# Editing a nanobody against a bacterial mRNA interferase

Target, a bacterial mRNA interferase: MERGEVWWADLGEPDGSEPGYRRPVVIVQSDAFNRSRLRTVIVVVLMTNLRLLDAPGNVLISAKASGLSRDSVANVSQLVTLDRDFLIERAGRLRGQPLKDLENGLRLVLDL

Starting nanobody: QVQLVESGGGLVQAGGSLRLSCAASGRTSSTYVMGWFRRAPGKEREFVATIKWKDGRTFYTDSVKGRFTISRDHAKNTVSLQMNSLRPEDTAVYYCAASDDEYAGREVEEYEYWGQGTRVTVSA

The predicted pose of the binder on its target:
Amino acid sequence: MERGEVWWADLGEPDGSEPGYRRPVVIVQSDAFNRSRLRTVIVVVLMTNLRLLDAPGNVLISAKASGLSRDSVANVSQLVTLDRDFLIERAGRLRGQPLKDLENGLRLVLDL
Amino acid sequence: QVQLVESGGGLVQAGGSLRLSCAASGRTSSTYVMGWFRRAPGKEREFVATIKWKDGRTFYTDSVKGRFTISRDHAKNTVSLQMNSLRPEDTAVYYCAASDDEYAGREVEEYEYWGQGTRVTVSA
């Protein structure tokens, strides 16, 4: 797995992994950590509620850019640490400007 | 903007039943999920049940499976929660929630529309 990859993940309860709870996330953890023995990965949640673009730092991700069937918003305030086993299936990978915009949104929300 | 109004809360003895109802109004032009969350005294809101608007699939937290049933009425834009075999630990304020995010599931942050809540008290 690499930074910028888009995955279907189960963010449900720790002992609940029913298929209906899958949602897309973007890996934002650095590749040095992704290649390590860490059991976890840091992700940003993708949401289809486009009104979330009104929040500072949130980024529009087109269906084409994400490999998903719908446009989505990367919600930078939902920065989540997951067990790697919660990543179910890769949908795509962000590249170029969408990834840069996401990185800038994260800097904004984290004050870096 | 979606507005949610809950009803049906009250006081009931353990083993009893209640039916909560949530009337949704306002513009709903996108796919969404509706559900119920609850907040017990001194705790954060927790997931109870959801129903997907488009296909009607339902999902429940483990502690309510087999006892609670979520349903919806397309014509009335309502969602209901039939709560059977109630236990004292089901005591909480129950909130109706809705999301324009078709992927919304178990997390409070996935829901942008909330009702005011209806109190359910289950006495021993």

The site combined strand residues W8, R23, P24 and M47 with neighbouring loops and helical segments, and carried three arginines: R23, R51 and R70. The nanobody met it mainly through an acidic CDR3, while its F47, F59 and Y60 gathered around target Y21. Numbering is sequential along each chain, not by an antibody scheme.

All structures and binding changes were computed, and none was checked by experiment.

## Round 1: K52Y and E110D

The thing to know about K52Y with E110D is that the pair weakened the predicted interaction. In CDR2, K52 had only grazed target G20, while E110 in CDR3 had formed a salt bridge with target R23. The variant could not be placed reliably, and this round alone could not separate the edits.

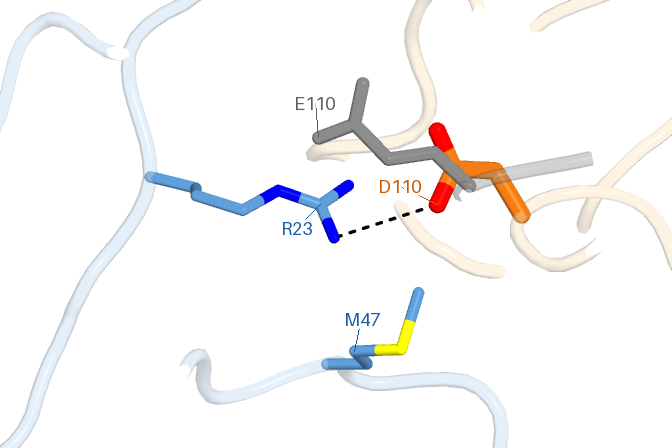
E110D beside target R23 and M47, with the old side chain gray, the new one orange and target residues blue. In every panel, a dashed line is a polar contact in that particular model; the description keeps to bonds found in a majority of the models.

## Round 2: F59D and D100F

The F59D/D100F variant was predicted to bind far less strongly than the current lead. F59 in CDR2 had rested against target G20 and Y21, and D100 in CDR3 had touched target N49 and paired with R51. No dependable pose emerged; losing either the aromatic packing or the charge pair could have hurt.

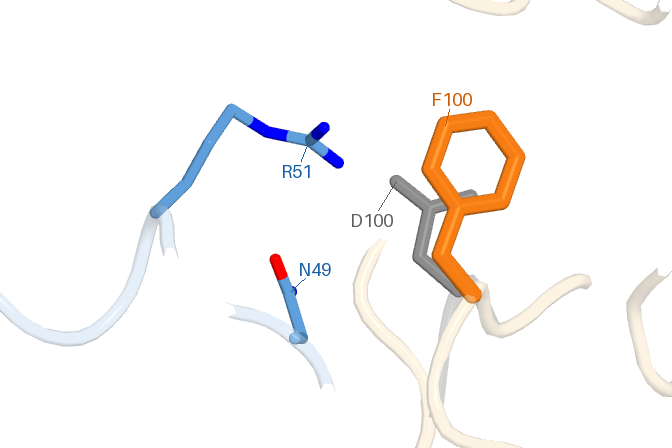
D100F, laid onto the earlier design's pose, with target N49 and R51.

## Round 3: E112S

The E112S variant was a weaker predicted binder than the current lead. E112 in CDR3 had hydrogen-bonded to target N49. Serine may have been too short to reach, though the variant's position was too uncertain to tell.

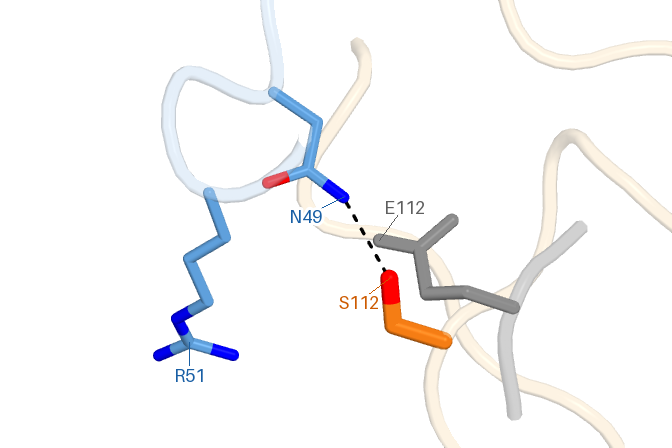
E112S with target N49 and R51.

## Round 4: A104Y

The modelled grip of the A104Y variant loosened sharply. A104 in CDR3 had just brushed target R23, and the tyrosine variant found no convincing pose. Probably there was no room for a ring.

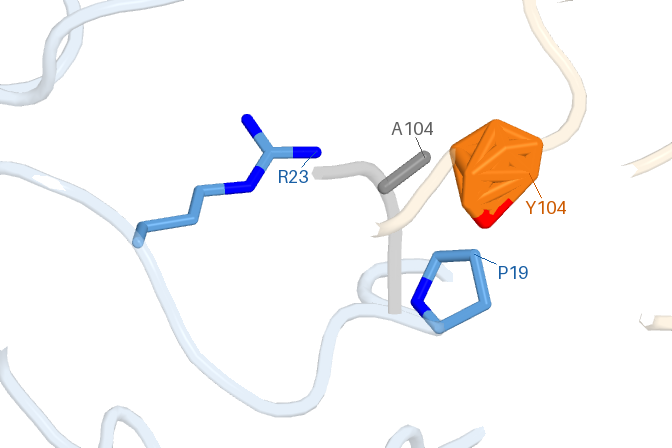
A104Y near target P19 and R23.

## Round 5: E109R

The short version for E109R: better predicted binding. E109 in CDR3 had made no lasting contact, whereas arginine reached target V80. The added packing may have helped, as may removing an acid from an already acidic loop. This variant became the current lead.

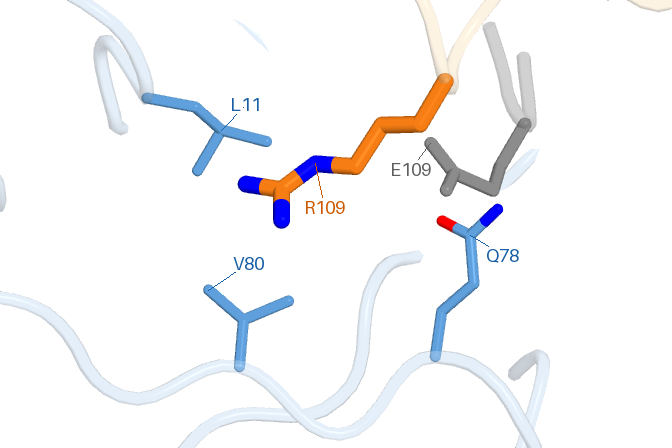
E109R with target L11, Q78 and V80.

## Round 6: Y103W and Y113Q

Following Y103W and Y113Q, both in CDR3, the target was expected to be bound about as well as by the current lead. Tryptophan kept the tyrosine's contacts with target W8, R23, P24 and T48 and added L46, M47, R70 and S72, while binder E107 gained target G12. Glutamine lost Y113's hydrogen bond to target R51. Gains and losses may have cancelled, and neither edit was kept.

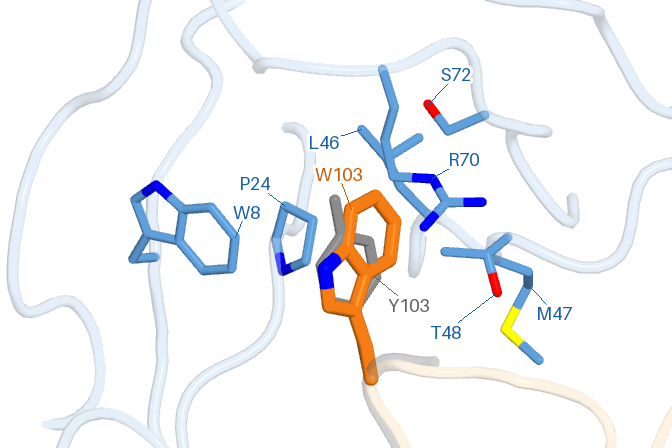
Y103W among target W8, P24, L46, M47, T48, R70 and S72.

## Round 7: E110K

The thing to know about E110K is that it greatly weakened the computed interaction. The acid that had paired with target R23 became a base, and no trustworthy pose remained. Repulsion from that arginine was the likely cause.

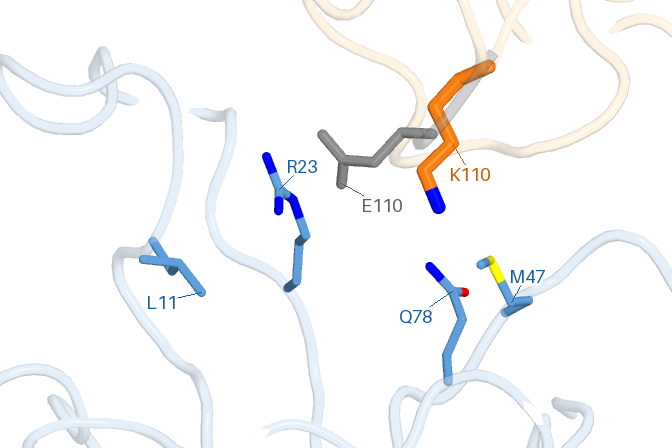
E110K with target L11, R23, M47 and Q78.

## Round 8: E110D

Assessed for binding, the E110D variant was predicted to roughly match the current lead. The shorter acid still bridged to target R23, suggesting that charge mattered more than reach. That cast suspicion on K52Y in round 1, although the background now included R109. The lead retained E110.

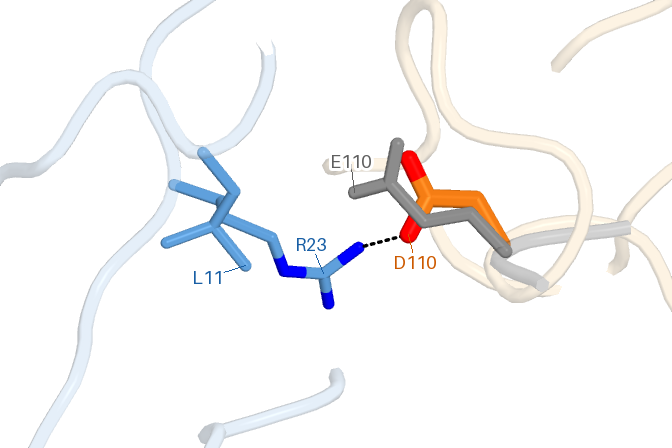
E110D beside target L11 and R23.

## Round 9: E107L

The E107L variant was a stronger predicted binder than the current lead. This CDR3 position lay against target L11 both before and after. A leucine presumably suited that nonpolar neighbour better than a carboxylate, which is costly to shield from water. E107L was carried forward.

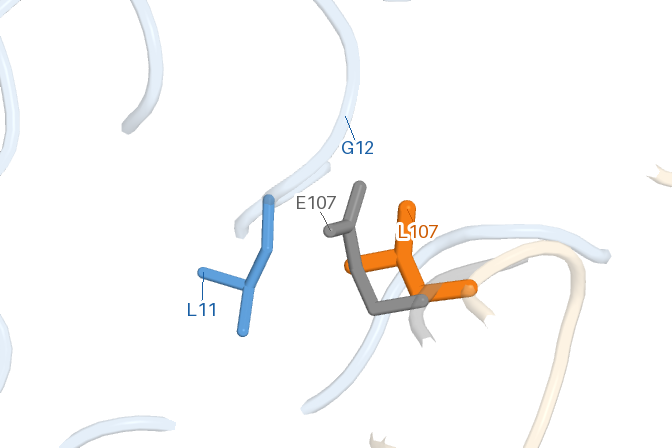
E107L with target L11 and G12.

## Round 10: D100S

The predicted grip of the D100S variant loosened. Serine stayed against target N49 and even added a hydrogen bond to it, so the contacts did not explain the loss. The acid may have offered attraction to target R51, its partner in the starting design.

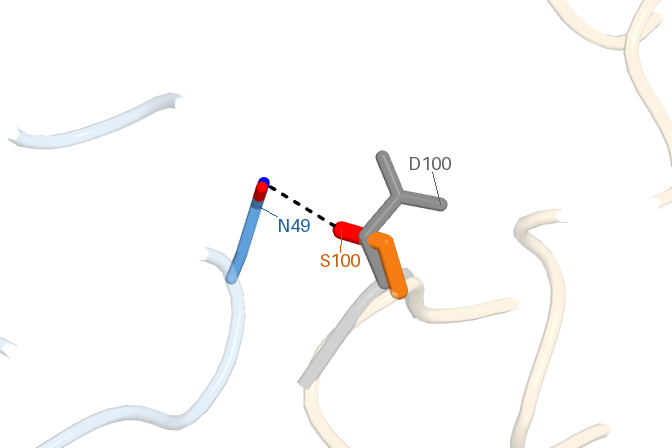
D100S beside target N49.

## Round 11: F59N

The short version for F59N: worse predicted binding. Asparagine touched and hydrogen-bonded to target Y21 but gave up the ring's contact with target G20. A small amide seemed a poor substitute for a broad aromatic face.

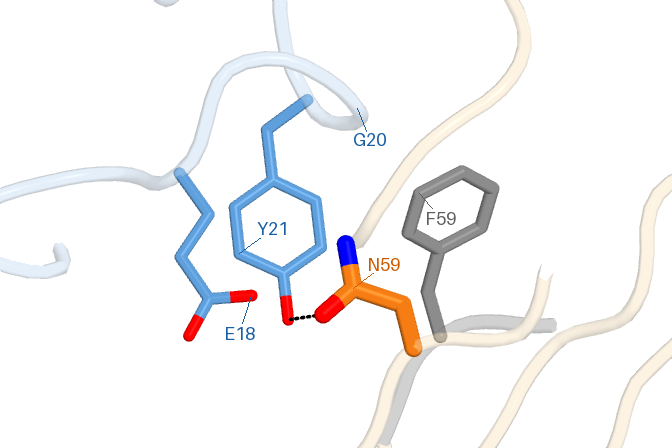
F59N with target E18, G20 and Y21.

## Round 12: Y103F

Following Y103F, the target was expected to be bound less well than by the current lead. Phenylalanine met the same target residues, W8, R23, P24 and T48, leaving the drop unexplained by contacts. The hydroxyl may have supplied a subtle polar interaction or useful bulk.

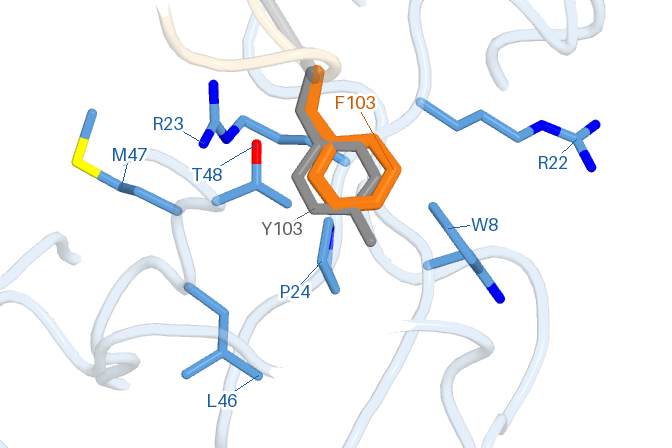
Y103F among target W8, R22, R23, P24, L46, M47 and T48.

## Round 13: R109W

The thing to know about R109W is that it strengthened the modelled interaction. In the current lead, R109 had merely skimmed target L11; tryptophan settled against target L11, R23, V45 and Q78. Its rigid indole probably covered this partly nonpolar patch better than either charged residue had. W109 was kept.

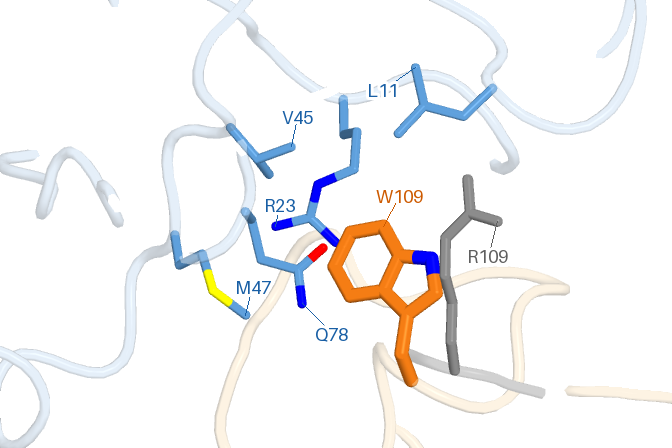
R109W with target L11, R23, V45, M47 and Q78.

## Round 14: Y32E and F59Y

The Y32E/F59Y variant was predicted to bind more strongly than the current lead. Y32 in CDR1 had lacked a stable partner, whereas glutamate formed a salt bridge with target R70. Y59 preserved the ring's packing against target G20 and Y21 and extended it to E18. Either edit could have been responsible, and both went forward.

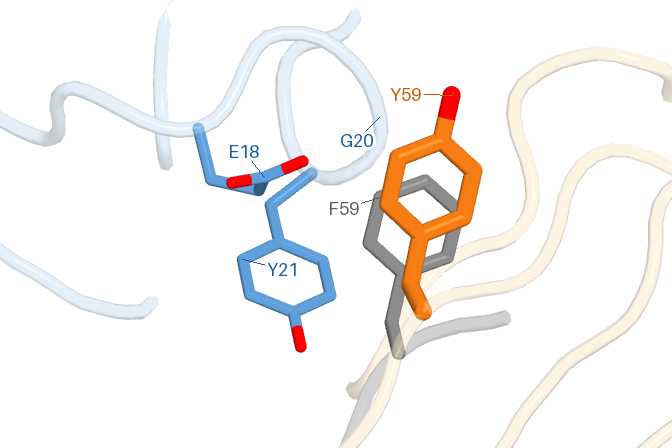
F59Y with target E18, G20 and Y21.

## Round 15: D101G and Y113L

The D101G/Y113L variant was a far weaker predicted binder than the current lead. D101 in CDR3 had paired with target R23, leaned on M47 and hydrogen-bonded to both the backbone and side chain of T48. Binder Y113 had by then only grazed target R51. The variant had no reliable pose. Losing the aspartate's network seemed the likelier cause, though it was not tested alone.

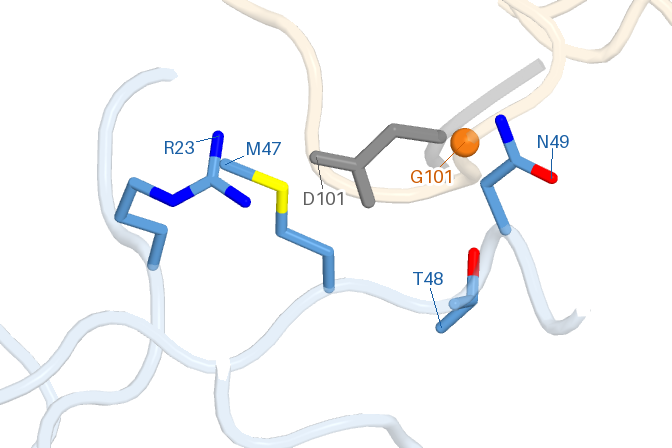
D101G, laid onto the earlier design's pose, with target R23, M47, T48 and N49.

## Round 16: Y103A

The computed grip of the Y103A variant loosened drastically. The ring that had lain against target W8, R23, P24 and T48 was gone, and the binder could no longer be placed with confidence. A methyl group presumably left too much of that space empty.

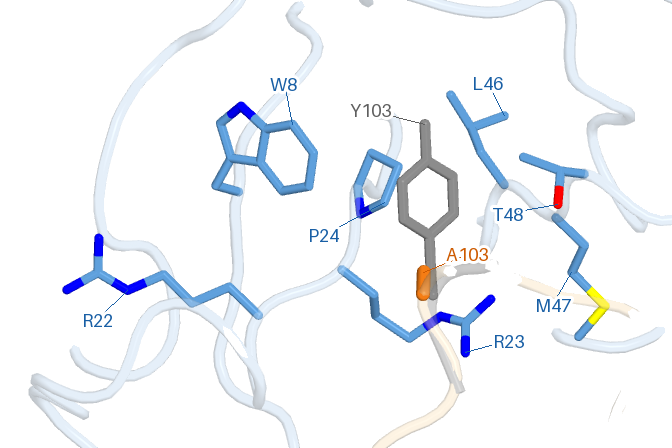
Y103A, laid onto the earlier design's pose, with target W8, R22, R23, P24, L46, M47 and T48.

## Round 17: R106E

The short version for R106E: worse predicted binding. R106 in CDR3 had bridged to target D10 and E13 and touched G12 and Y21. Glutamate held only target G12 and a hydrogen bond to the E13 backbone. Binder Y60 also lost its backbone hydrogen bond to target Y21, and W109 its contact with target R23. This acidic loop of the target apparently preferred a positive partner.

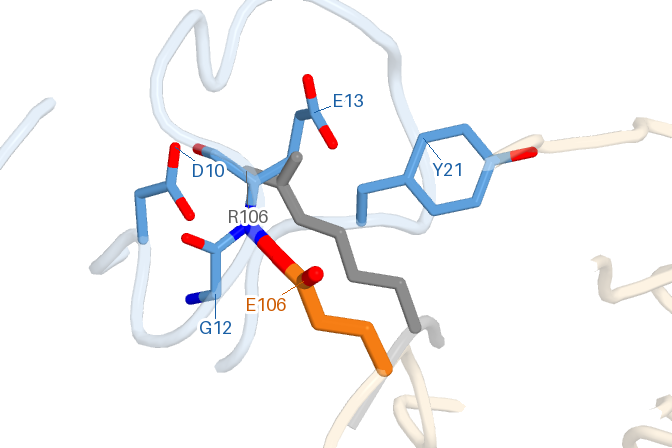
R106E with target D10, G12, E13 and Y21.

## Round 18: E110Y

Following E110Y, the target was expected to be bound far worse than by the current lead. Tyrosine traded the salt bridge to target R23 for packing against L11, R23 and M47, while binder W109 lost target L11, R23 and V45. New contacts from binder K65, Y103 and R106 did not compensate. The edit probably both removed a needed charge and crowded the tryptophan.

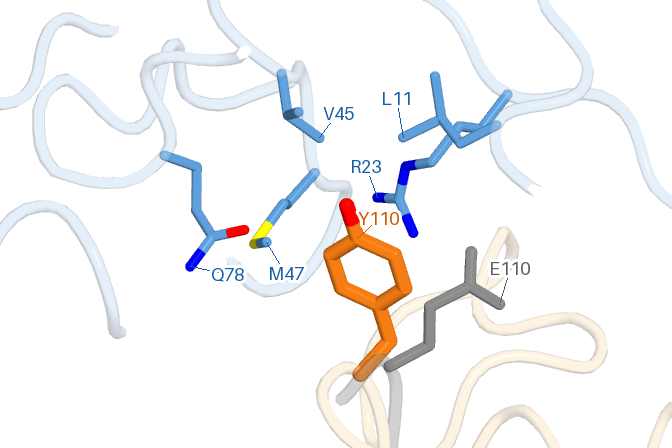
E110Y with target L11, R23, V45, M47 and Q78.

## Round 19: A104L

The thing to know about A104L is that it greatly weakened the predicted interaction. Where alanine had brushed target R23, leucine brushed G20 and Y21. Elsewhere, binder E32, Y59 and W109 lost their contacts with target R70, E18 and R23, respectively. Together with A104Y, this suggested that bulk here disturbed the wider fit.

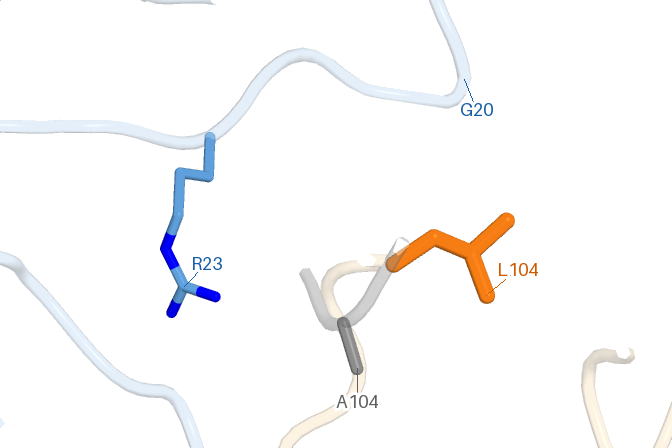
A104L near target G20 and R23.

## What this target wants from a binder

The best design came from round 14, carried Y32E, F59Y, E107L and E109W relative to the start, and was predicted to bind far better, with a confidently modelled interface.

Its sequence: QVQLVESGGGLVQAGGSLRLSCAASGRTSSTEVMGWFRRAPGKEREFVATIKWKDGRTYYTDSVKGRFTISRDHAKNTVSLQMNSLRPEDTAVYYCAASDDEYAGRLVWEYEYWGQGTRVTVSA

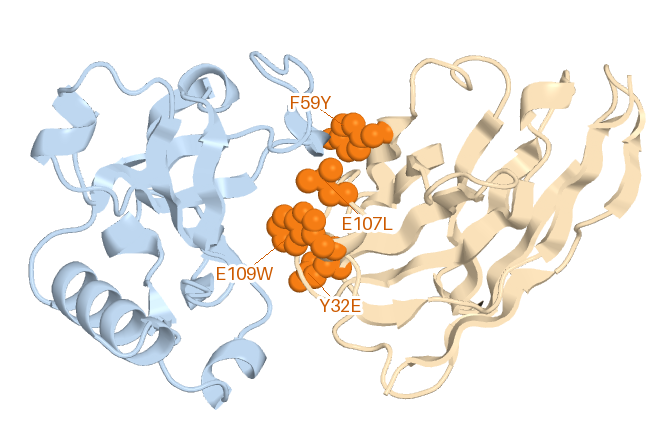
The whole final complex, with the target pale blue, the binder pale orange and side chains that differ from the start as orange spheres.

The predictions favored charges matched to each part of the site. Binder D101 and an acid at 110, either glutamate or aspartate, faced target R23; binder D100 faced target R51; and binder E32 and E102 faced target R70. Opposite target D10 and E13, the preference reversed to arginine at 106.

Around those pairs, they favored a large aromatic at 103, with tyrosine ahead of phenylalanine, a ring at 59 against target G20 and Y21, and leucine at 107 and tryptophan at 109 over target L11. They argued against enlarging A104, shrinking Y103, reversing the charge at 106, or giving up the acids at 100, 110 and 112, and probably 101. Extra contacts were no guarantee of better predicted binding when they came at the cost of a well-placed charge.